The target is a DUF6916 domain-containing protein from the bacterial family Roseobacteraceae. Its binding site is a patch of β-strands and neighbouring loops, where hydrophobic side chains lie among polar and acidic ones.

Target sequence: MDIATLTPEQFEPLIGQPVSVATSQGELALTVVSVAPHSGDSRPDAAVRTGFTVTLSGPQSPMLEQGAWEITLPGVGAAALFLSPFDQTDTATRYEIIFN

The starting design is a helical minibinder of 86 residues: NPKYFPIRRGINRIIFDTGWDEEGRREKKQYAREVLEELERLGIDDPLVRSVAGLLRTALENDDADKIYLAALIMFPVFEAFIRRQ

Co-folded model of the target and the binder:
């Protein structure tokens, strides 16, 4: 899929749902936790920077290193998305994908 | 390595999650301060990381959001390479 066309409205129905990340060890499920508000949030210039952030949660281990991962979004398709771990607890690792 | 997450997140925020209006420029400066504070707190002495942190610090001292952004663009691969060496 063309990542330049992804919208927050495509992710909002996925909140609470798993997405699949292709890894060398097989597929890893990450649950979509939130979609940050639209360009009016902290990004007022939508014409130049239409941005949103998707937060995901996965198992504490394995942790996916920051980078481009092939992610399958149910009902949308698959794309290579830049995934960044930003928090890890005893039970979970949280990731964000930032679209600008 | 979770101890580096605040720095990584600050760099990502400067590059990807802040705009170019007055508020976005102010946010870049705030994230730059946070990145520099965290680098100092962790005592990171890697020469390349320190060199690019110097660029970020100079840009912040000059109140130059454009150069803060450029320094963050350089810091991104530099800091990721540092993390991988740990």
């Amino acid at each position: 899929m063309d990542i330049a066309t992804l919208t927050p409205e495509q992710f909002e129905p996925l909140i609470g749902q798993p997405v699949s990340v292709a890894t060398s060890q097989g597929e890893l499920a990450l649950t979509v936790v939130s979609v940050a508000p639209h360009s009016g949030d902290s990004r007022p210039d939508a014409a130049v920077r239409t941005g949103f952030t998707v937060t995901l949660s996965g198992p504490q281990s394995p942790m996916l290193e920051q980078g481009a991962w092939e992610i399958t979004l149910p009902g949308v398709g698959a794309a290579a998305l830049f995934l960044s771990p930003f928090d890890q607890t005893d039970t979970a690792t949280r990731y964000e994908i930032i679209f600008n | 390595n979770p101890k580096y997450f605040p720095i990584r997140r600050g760099i990502n925020r400067i590059i990807f999650d802040t705009g170019w209006d007055e508020e976005g420029r102010r946010e870049k400066k705030q994230y730059a301060r946070e990145v520099l504070e965290e680098l100092e707190r962790l005592g990171i002495d890697d020469p390349l990381v320190r060199s690019v942190a110097g660029l970020l610090r100079t840009a912040l001292e000059n109140d130059d959001a454009d150069k803060i952004y450029l320094a963050a663009l350089i810091m991104f691969p530099v800091f990721e390479a540092f993390i991988r060496r740990q």

Every structure and every effect on binding described here is a computed prediction, not a measurement.

At the start, the binder's helix 1 makes most of the contacts. Its F5, R8, R9, N12, R13, F16 and D17 face the target, with N12 hydrogen bonding to target Q66 and S84. Each mutant is made from, and compared with, the best design so far, called the parent.

The first mutant combines F16Y and D21L. Binder F16 rests against target I98, while D21, in a loop, has no steady partner. Predicted binding is essentially unchanged, so neither mutation is kept. The mutant cannot be placed on the target with confidence, leaving the role of the added hydroxyl unknown.

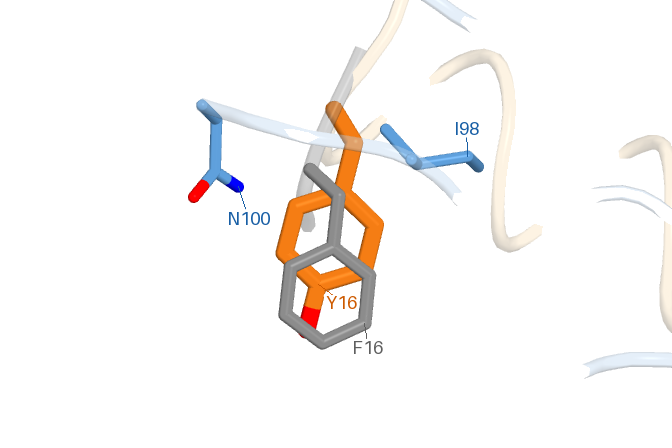
Binder mutation F16Y, with the old side chain in gray, the new one in orange, and target I98 and N100 in blue. Dashes in these pictures mark polar contacts in a single prediction; only those that persist from model to model count as bonds in the text.

F16Q replaces the same ring over target I98 with a flexible, polar amide. This mutant comes out level with the parent in the prediction. Its pose is uncertain too, but the result suggests that position 16 does not require an aromatic ring.

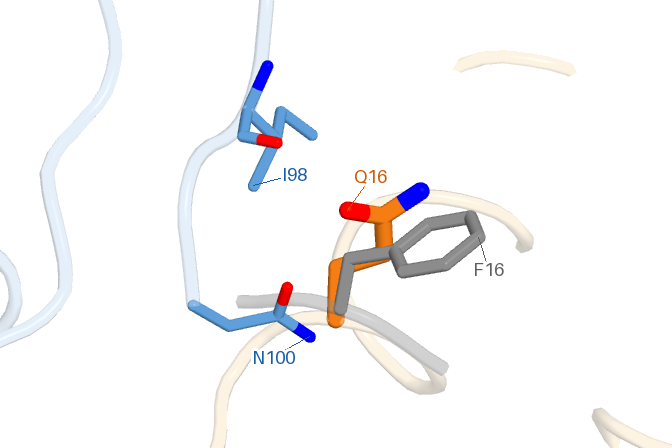
F16Q beside target I98 and N100.

E27H exchanges an acid in helix 2, which has no lasting target contact, for an imidazole. The predicted effect is neutral. No reliable pose is available to interpret, and E27 stays.

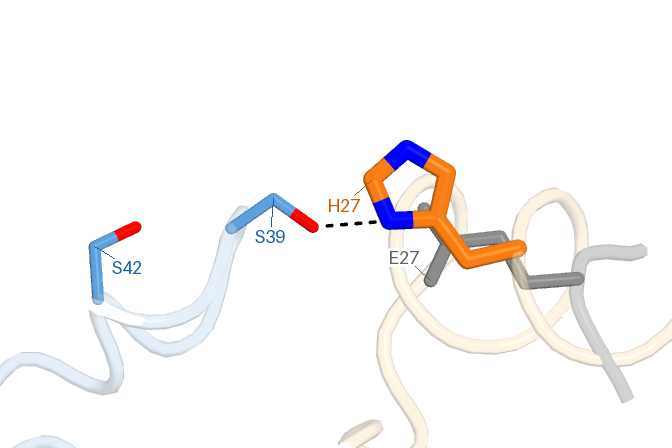
E27H with target S39 and S42.

F5Y adds a hydroxyl to a ring that nestles against target M63, P85, F86 and D87. The mutation is predicted to diminish binding. The new contacts are unresolved, but a hydroxyl may be costly on this largely nonpolar patch, where it could shed water without finding a partner.

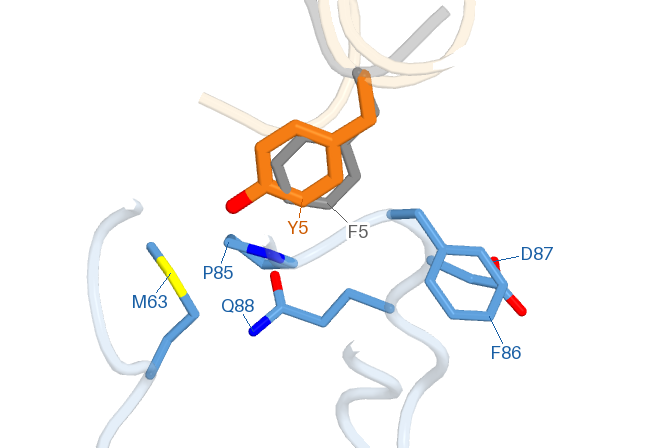
F5Y among target M63, P85, F86, D87 and Q88.

T18S removes a methyl group from a binder loop residue that does not steadily touch the target. Predicted binding stays about the same. Serine makes no steady contact either, so the methyl probably matters little to the interface.

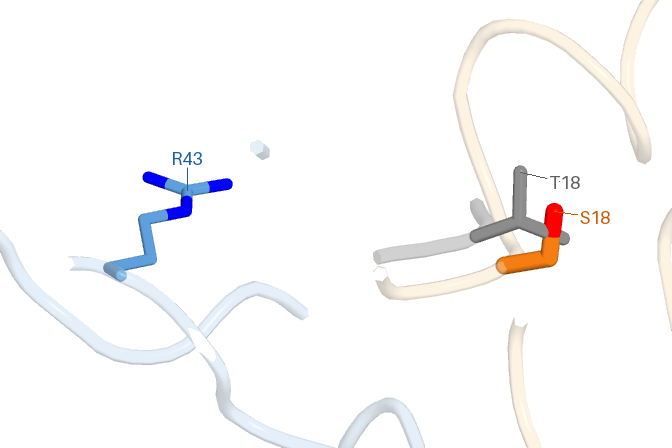
T18S shown with target R43.

R8E reverses the charge of a helix 1 residue lying against target Q66. The prediction puts mutant and parent about even. The glutamate only grazes Q66, which suggests that neither the arginine's packing nor its positive charge contributes much.

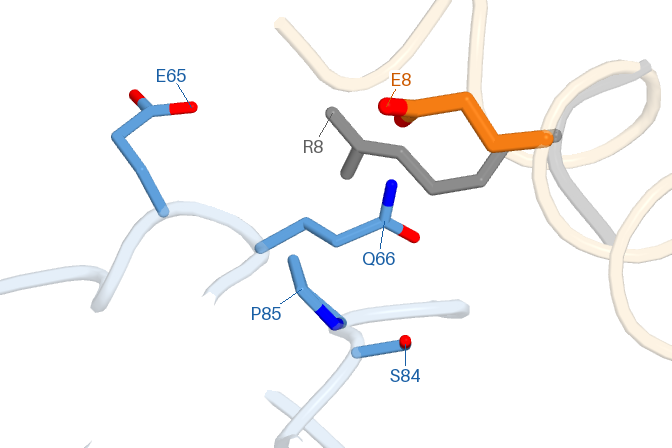
R8E with target E65, Q66, S84 and P85.

F5M trades the ring on target M63, P85, F86 and D87 for a flexible hydrophobic chain. The predicted effect is negative. No dependable pose emerges, but hydrophobicity alone seems insufficient here: methionine lacks the flat, rigid face of phenylalanine.

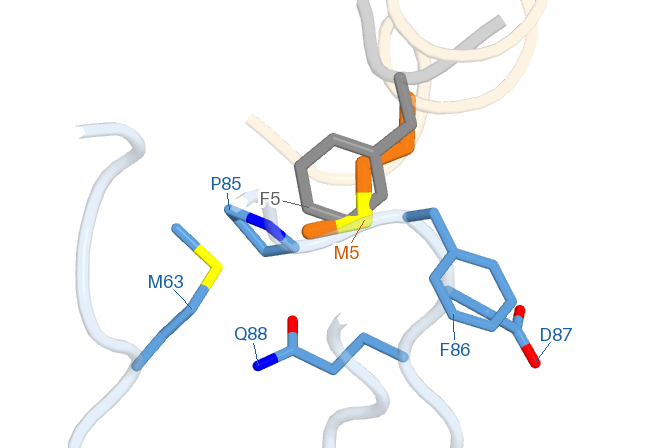
F5M near target M63, P85, F86 and D87.

The next mutant pairs R9E with E80D. Binder R9 lies on target F86 and forms a salt bridge with target E96, while binder E80, in helix 4, hydrogen bonds to target Q66. The pair comes out behind in the prediction, and its placement is uncertain. E9 may repel E96, and the shorter D80 may fall short of Q66, but the two effects cannot be separated.

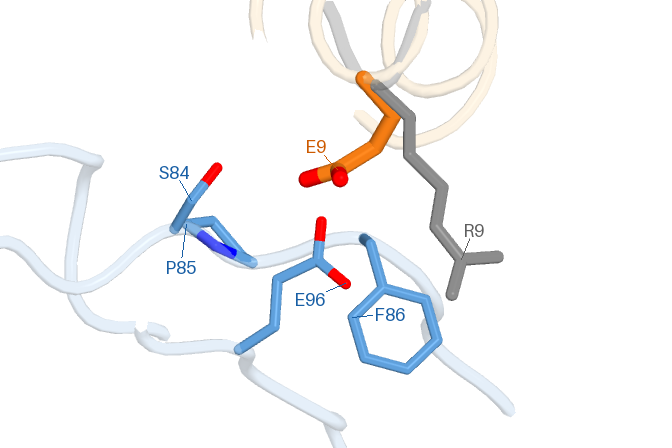
R9E, laid onto the parent's pose, with target S84, P85, F86 and E96.

F16T puts a small, β-branched side chain in place of the ring that covers target I98. It is predicted to diminish binding, and its contacts cannot be assigned. Since glutamine is tolerated here, polarity alone is an unlikely cause. Threonine's short reach or its low helix propensity is more plausible.

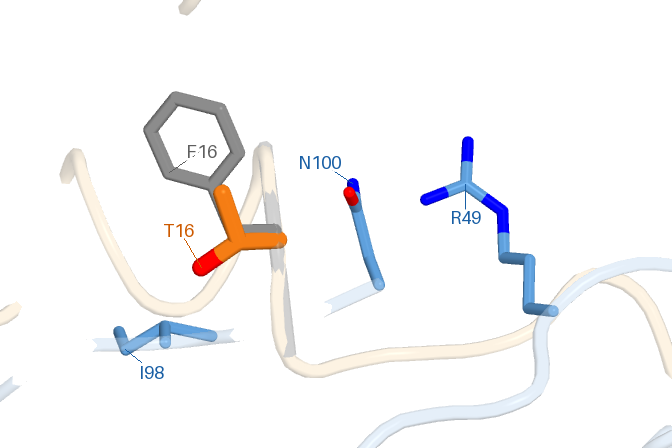
F16T, superimposed on the parent's pose, with target R49, I98 and N100.

F5I brings a branched aliphatic side chain to the position that contacts target M63, P85, F86 and D87. The mutant comes out behind in the prediction, without a well-defined pose. Taken with tyrosine and methionine, this suggests that the patch prefers a plain aromatic ring. The parent is still the starting design.

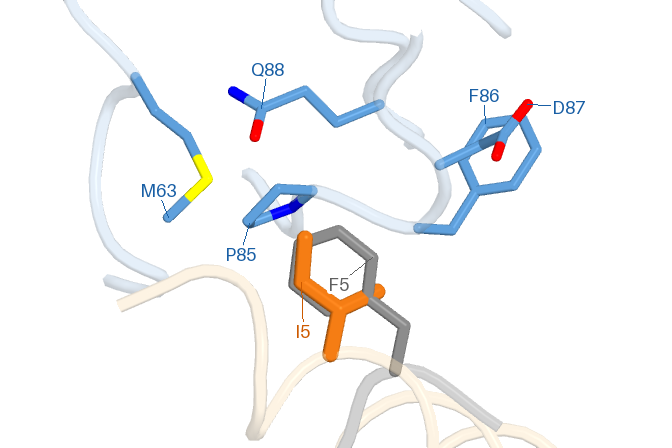
F5I alongside target M63, P85, F86 and D87.

R13Y replaces the helix 1 arginine that, like R9, forms a salt bridge with target E96. The predicted effect is strongly positive, and this mutant becomes the parent. Y13 hydrogen bonds to E96 and packs against both E96 and target I98. Elsewhere, binder R9 gains packing on E96, and binder D17 gains a backbone hydrogen bond to target H38. Tyrosine probably suits this mixed surface because its hydroxyl engages the acid while its ring covers nonpolar atoms.

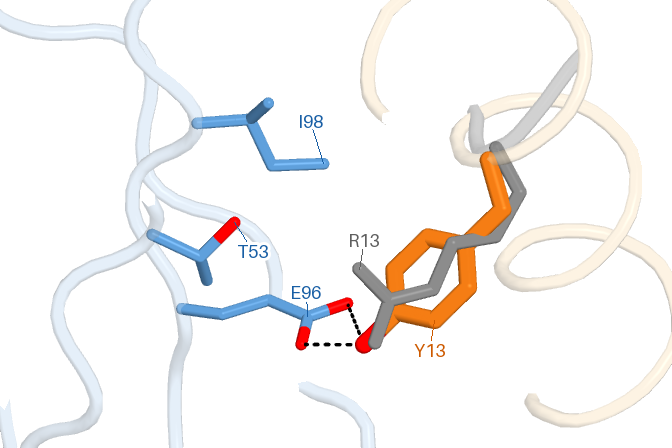
R13Y with target T53, E96 and I98.

R8Q and D17G come together in helix 1. In the parent, R8 leans on target Q66, while D17 packs against target H38 and hydrogen bonds to H38 and target T53. The pair is predicted to boost binding, and both mutations are carried forward. Q8 only brushes Q66, and G17 scarcely reaches H38 and target I98, but binder Y13 gains a hydrogen bond to T53. Removing the aspartate may free T53 for the tyrosine, although neither mutation can be credited alone.

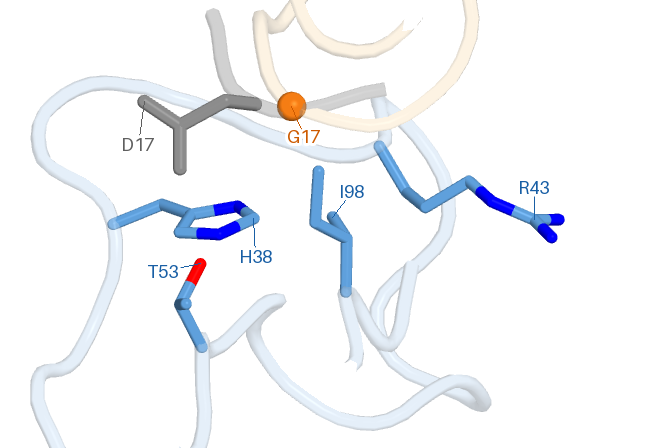
D17G with target H38, R43, T53 and I98.

The following mutant carries F5E and E27D. Binder F5 still sits on target M63, P85, F86 and D87, and binder E27 now hydrogen bonds to target S39. The mutant comes out far behind in the prediction, with no trustworthy pose. A carboxylate on a nonpolar patch beside the acidic D87 is a likely cause, consistent with the other F5 mutants, but shortening E27 may contribute as well.

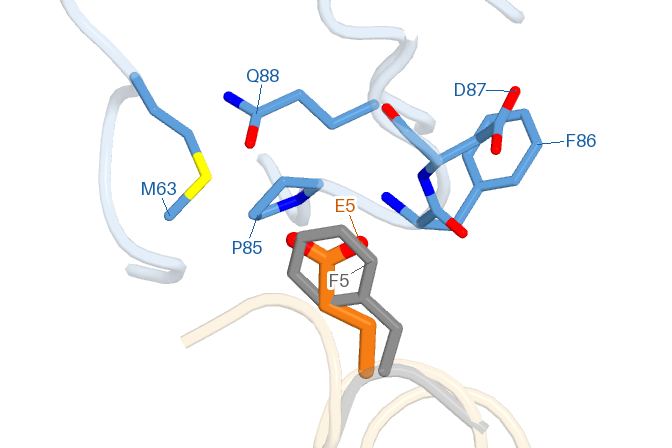
F5E, laid onto the parent's pose, with target M63, P85, F86 and D87.

I15H and E80G alter helices 1 and 4. Binder I15 makes only glancing contact with target N100, whereas E80 hydrogen bonds to target Q66. The predicted effect is negative. H15 remains at the fringe of N100, and G80 has no steady contact. Binder E27 also loses its bond to target S39, although binder F16 gains packing on target F82. The lost hydrogen bonds, or a helix loosened by glycine, could be responsible, but a cost from H15 cannot be excluded.

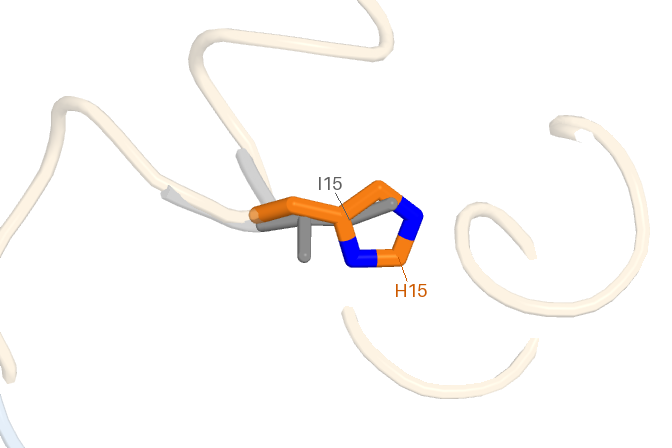
I15H, with no target residue close enough to be drawn.

F16L swaps an aromatic side chain for a smaller aliphatic one. In this parent, F16 contacts target I98 and makes a backbone hydrogen bond to target N100. The mutant comes out ahead in the prediction and becomes the parent. L16 keeps the contact with I98, while the bond to N100 and the packing of binder R9 on target E96 are lost, so the contacts do not explain the gain. Leucine may simply fit more easily, and unlike threonine it favors a helix.

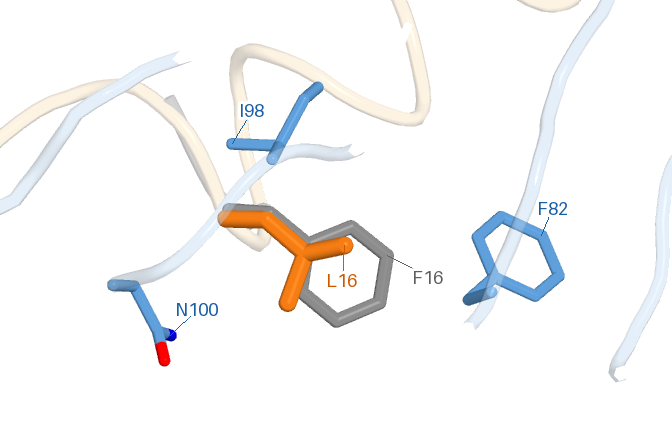
F16L beside target F82, I98 and N100.

K67A and I74L change two helix 4 residues, neither in steady contact with the target. Predicted binding is about the same, and the parent is retained. The new side chains also stay clear of the interface. Binder D21 loses its packing on target D41 and its hydrogen bond to that residue's backbone, which suggests that these contacts count for little.

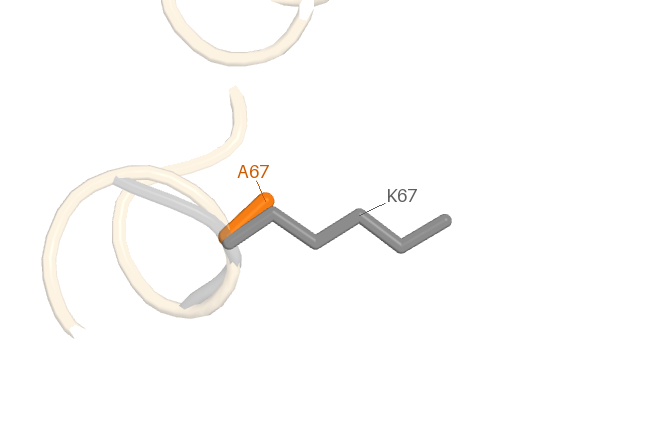
K67A, with no target residue near enough to show.

P77V replaces a helix 4 proline that has no regular target partner. The predicted effect is neutral, and the mutation is not kept. V77 has no steady partner either, though binder L16 picks up packing on target N100. Removing a proline can regularize a helix, but any such change appears unimportant to this interface.

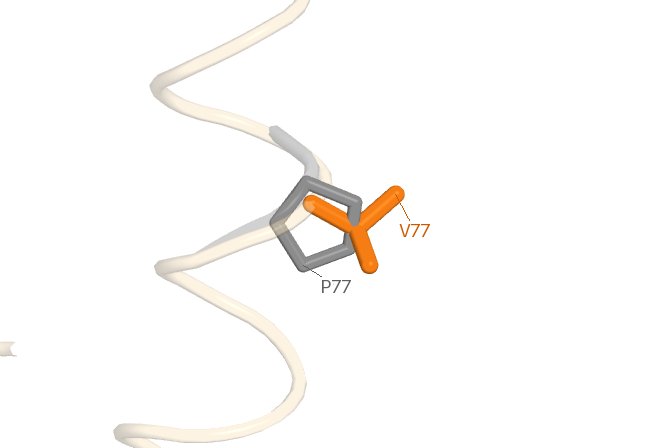
P77V, with no target residue within drawing range.

The best design overall carries R8Q, R13Y, F16L and D17G. It comes out far ahead of the starting design in the prediction, and its interface is modelled with confidence.

Final sequence: NPKYFPIQRGINYIILGTGWDEEGRREKKQYAREVLEELERLGIDDPLVRSVAGLLRTALENDDADKIYLAALIMFPVFEAFIRRQ

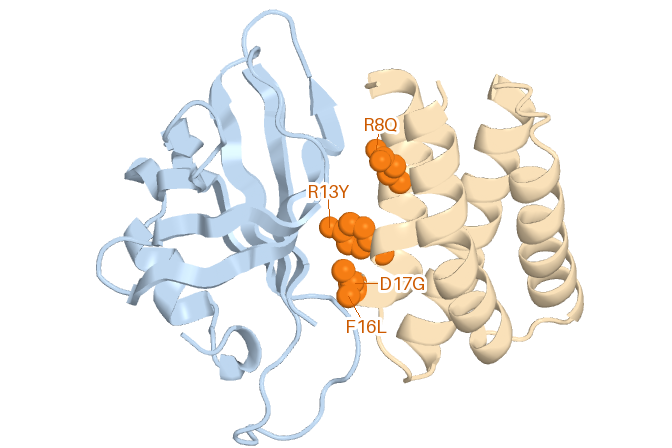
The whole final complex, with the target in pale blue, the binder in pale orange, and the side chains that differ from the start as orange spheres.

Against this target, the predictions favor a helix that lays hydrophobic side chains on the strands, with polar partners among them. Binder position 5 does best with phenylalanine, against target M63, P85, F86 and D87. Position 13 favors tyrosine over arginine, covering target I98 while hydrogen bonding to target T53 and E96. Position 16 favors leucine, also on I98. Glutamine at 8 and glycine at 17 are favored as a pair.

Around this core, the best design keeps R9 on target F86 and E96, N12 on target Q66 and S84, and E80 on Q66. The evidence for R9 and E80 comes only from double mutants, and N12 is untested. At the edges, binder F76 rests on target F82, while binder D21, E23 and E27 reach the target loop from S39 to D41.

The predictions argue against replacing F5, even with another hydrophobic residue, and against threonine at 16. More tentatively, they disfavor an acid at position 9, facing target E96, and any shortening of E80. The mutations tried away from the interface offer no predicted gain.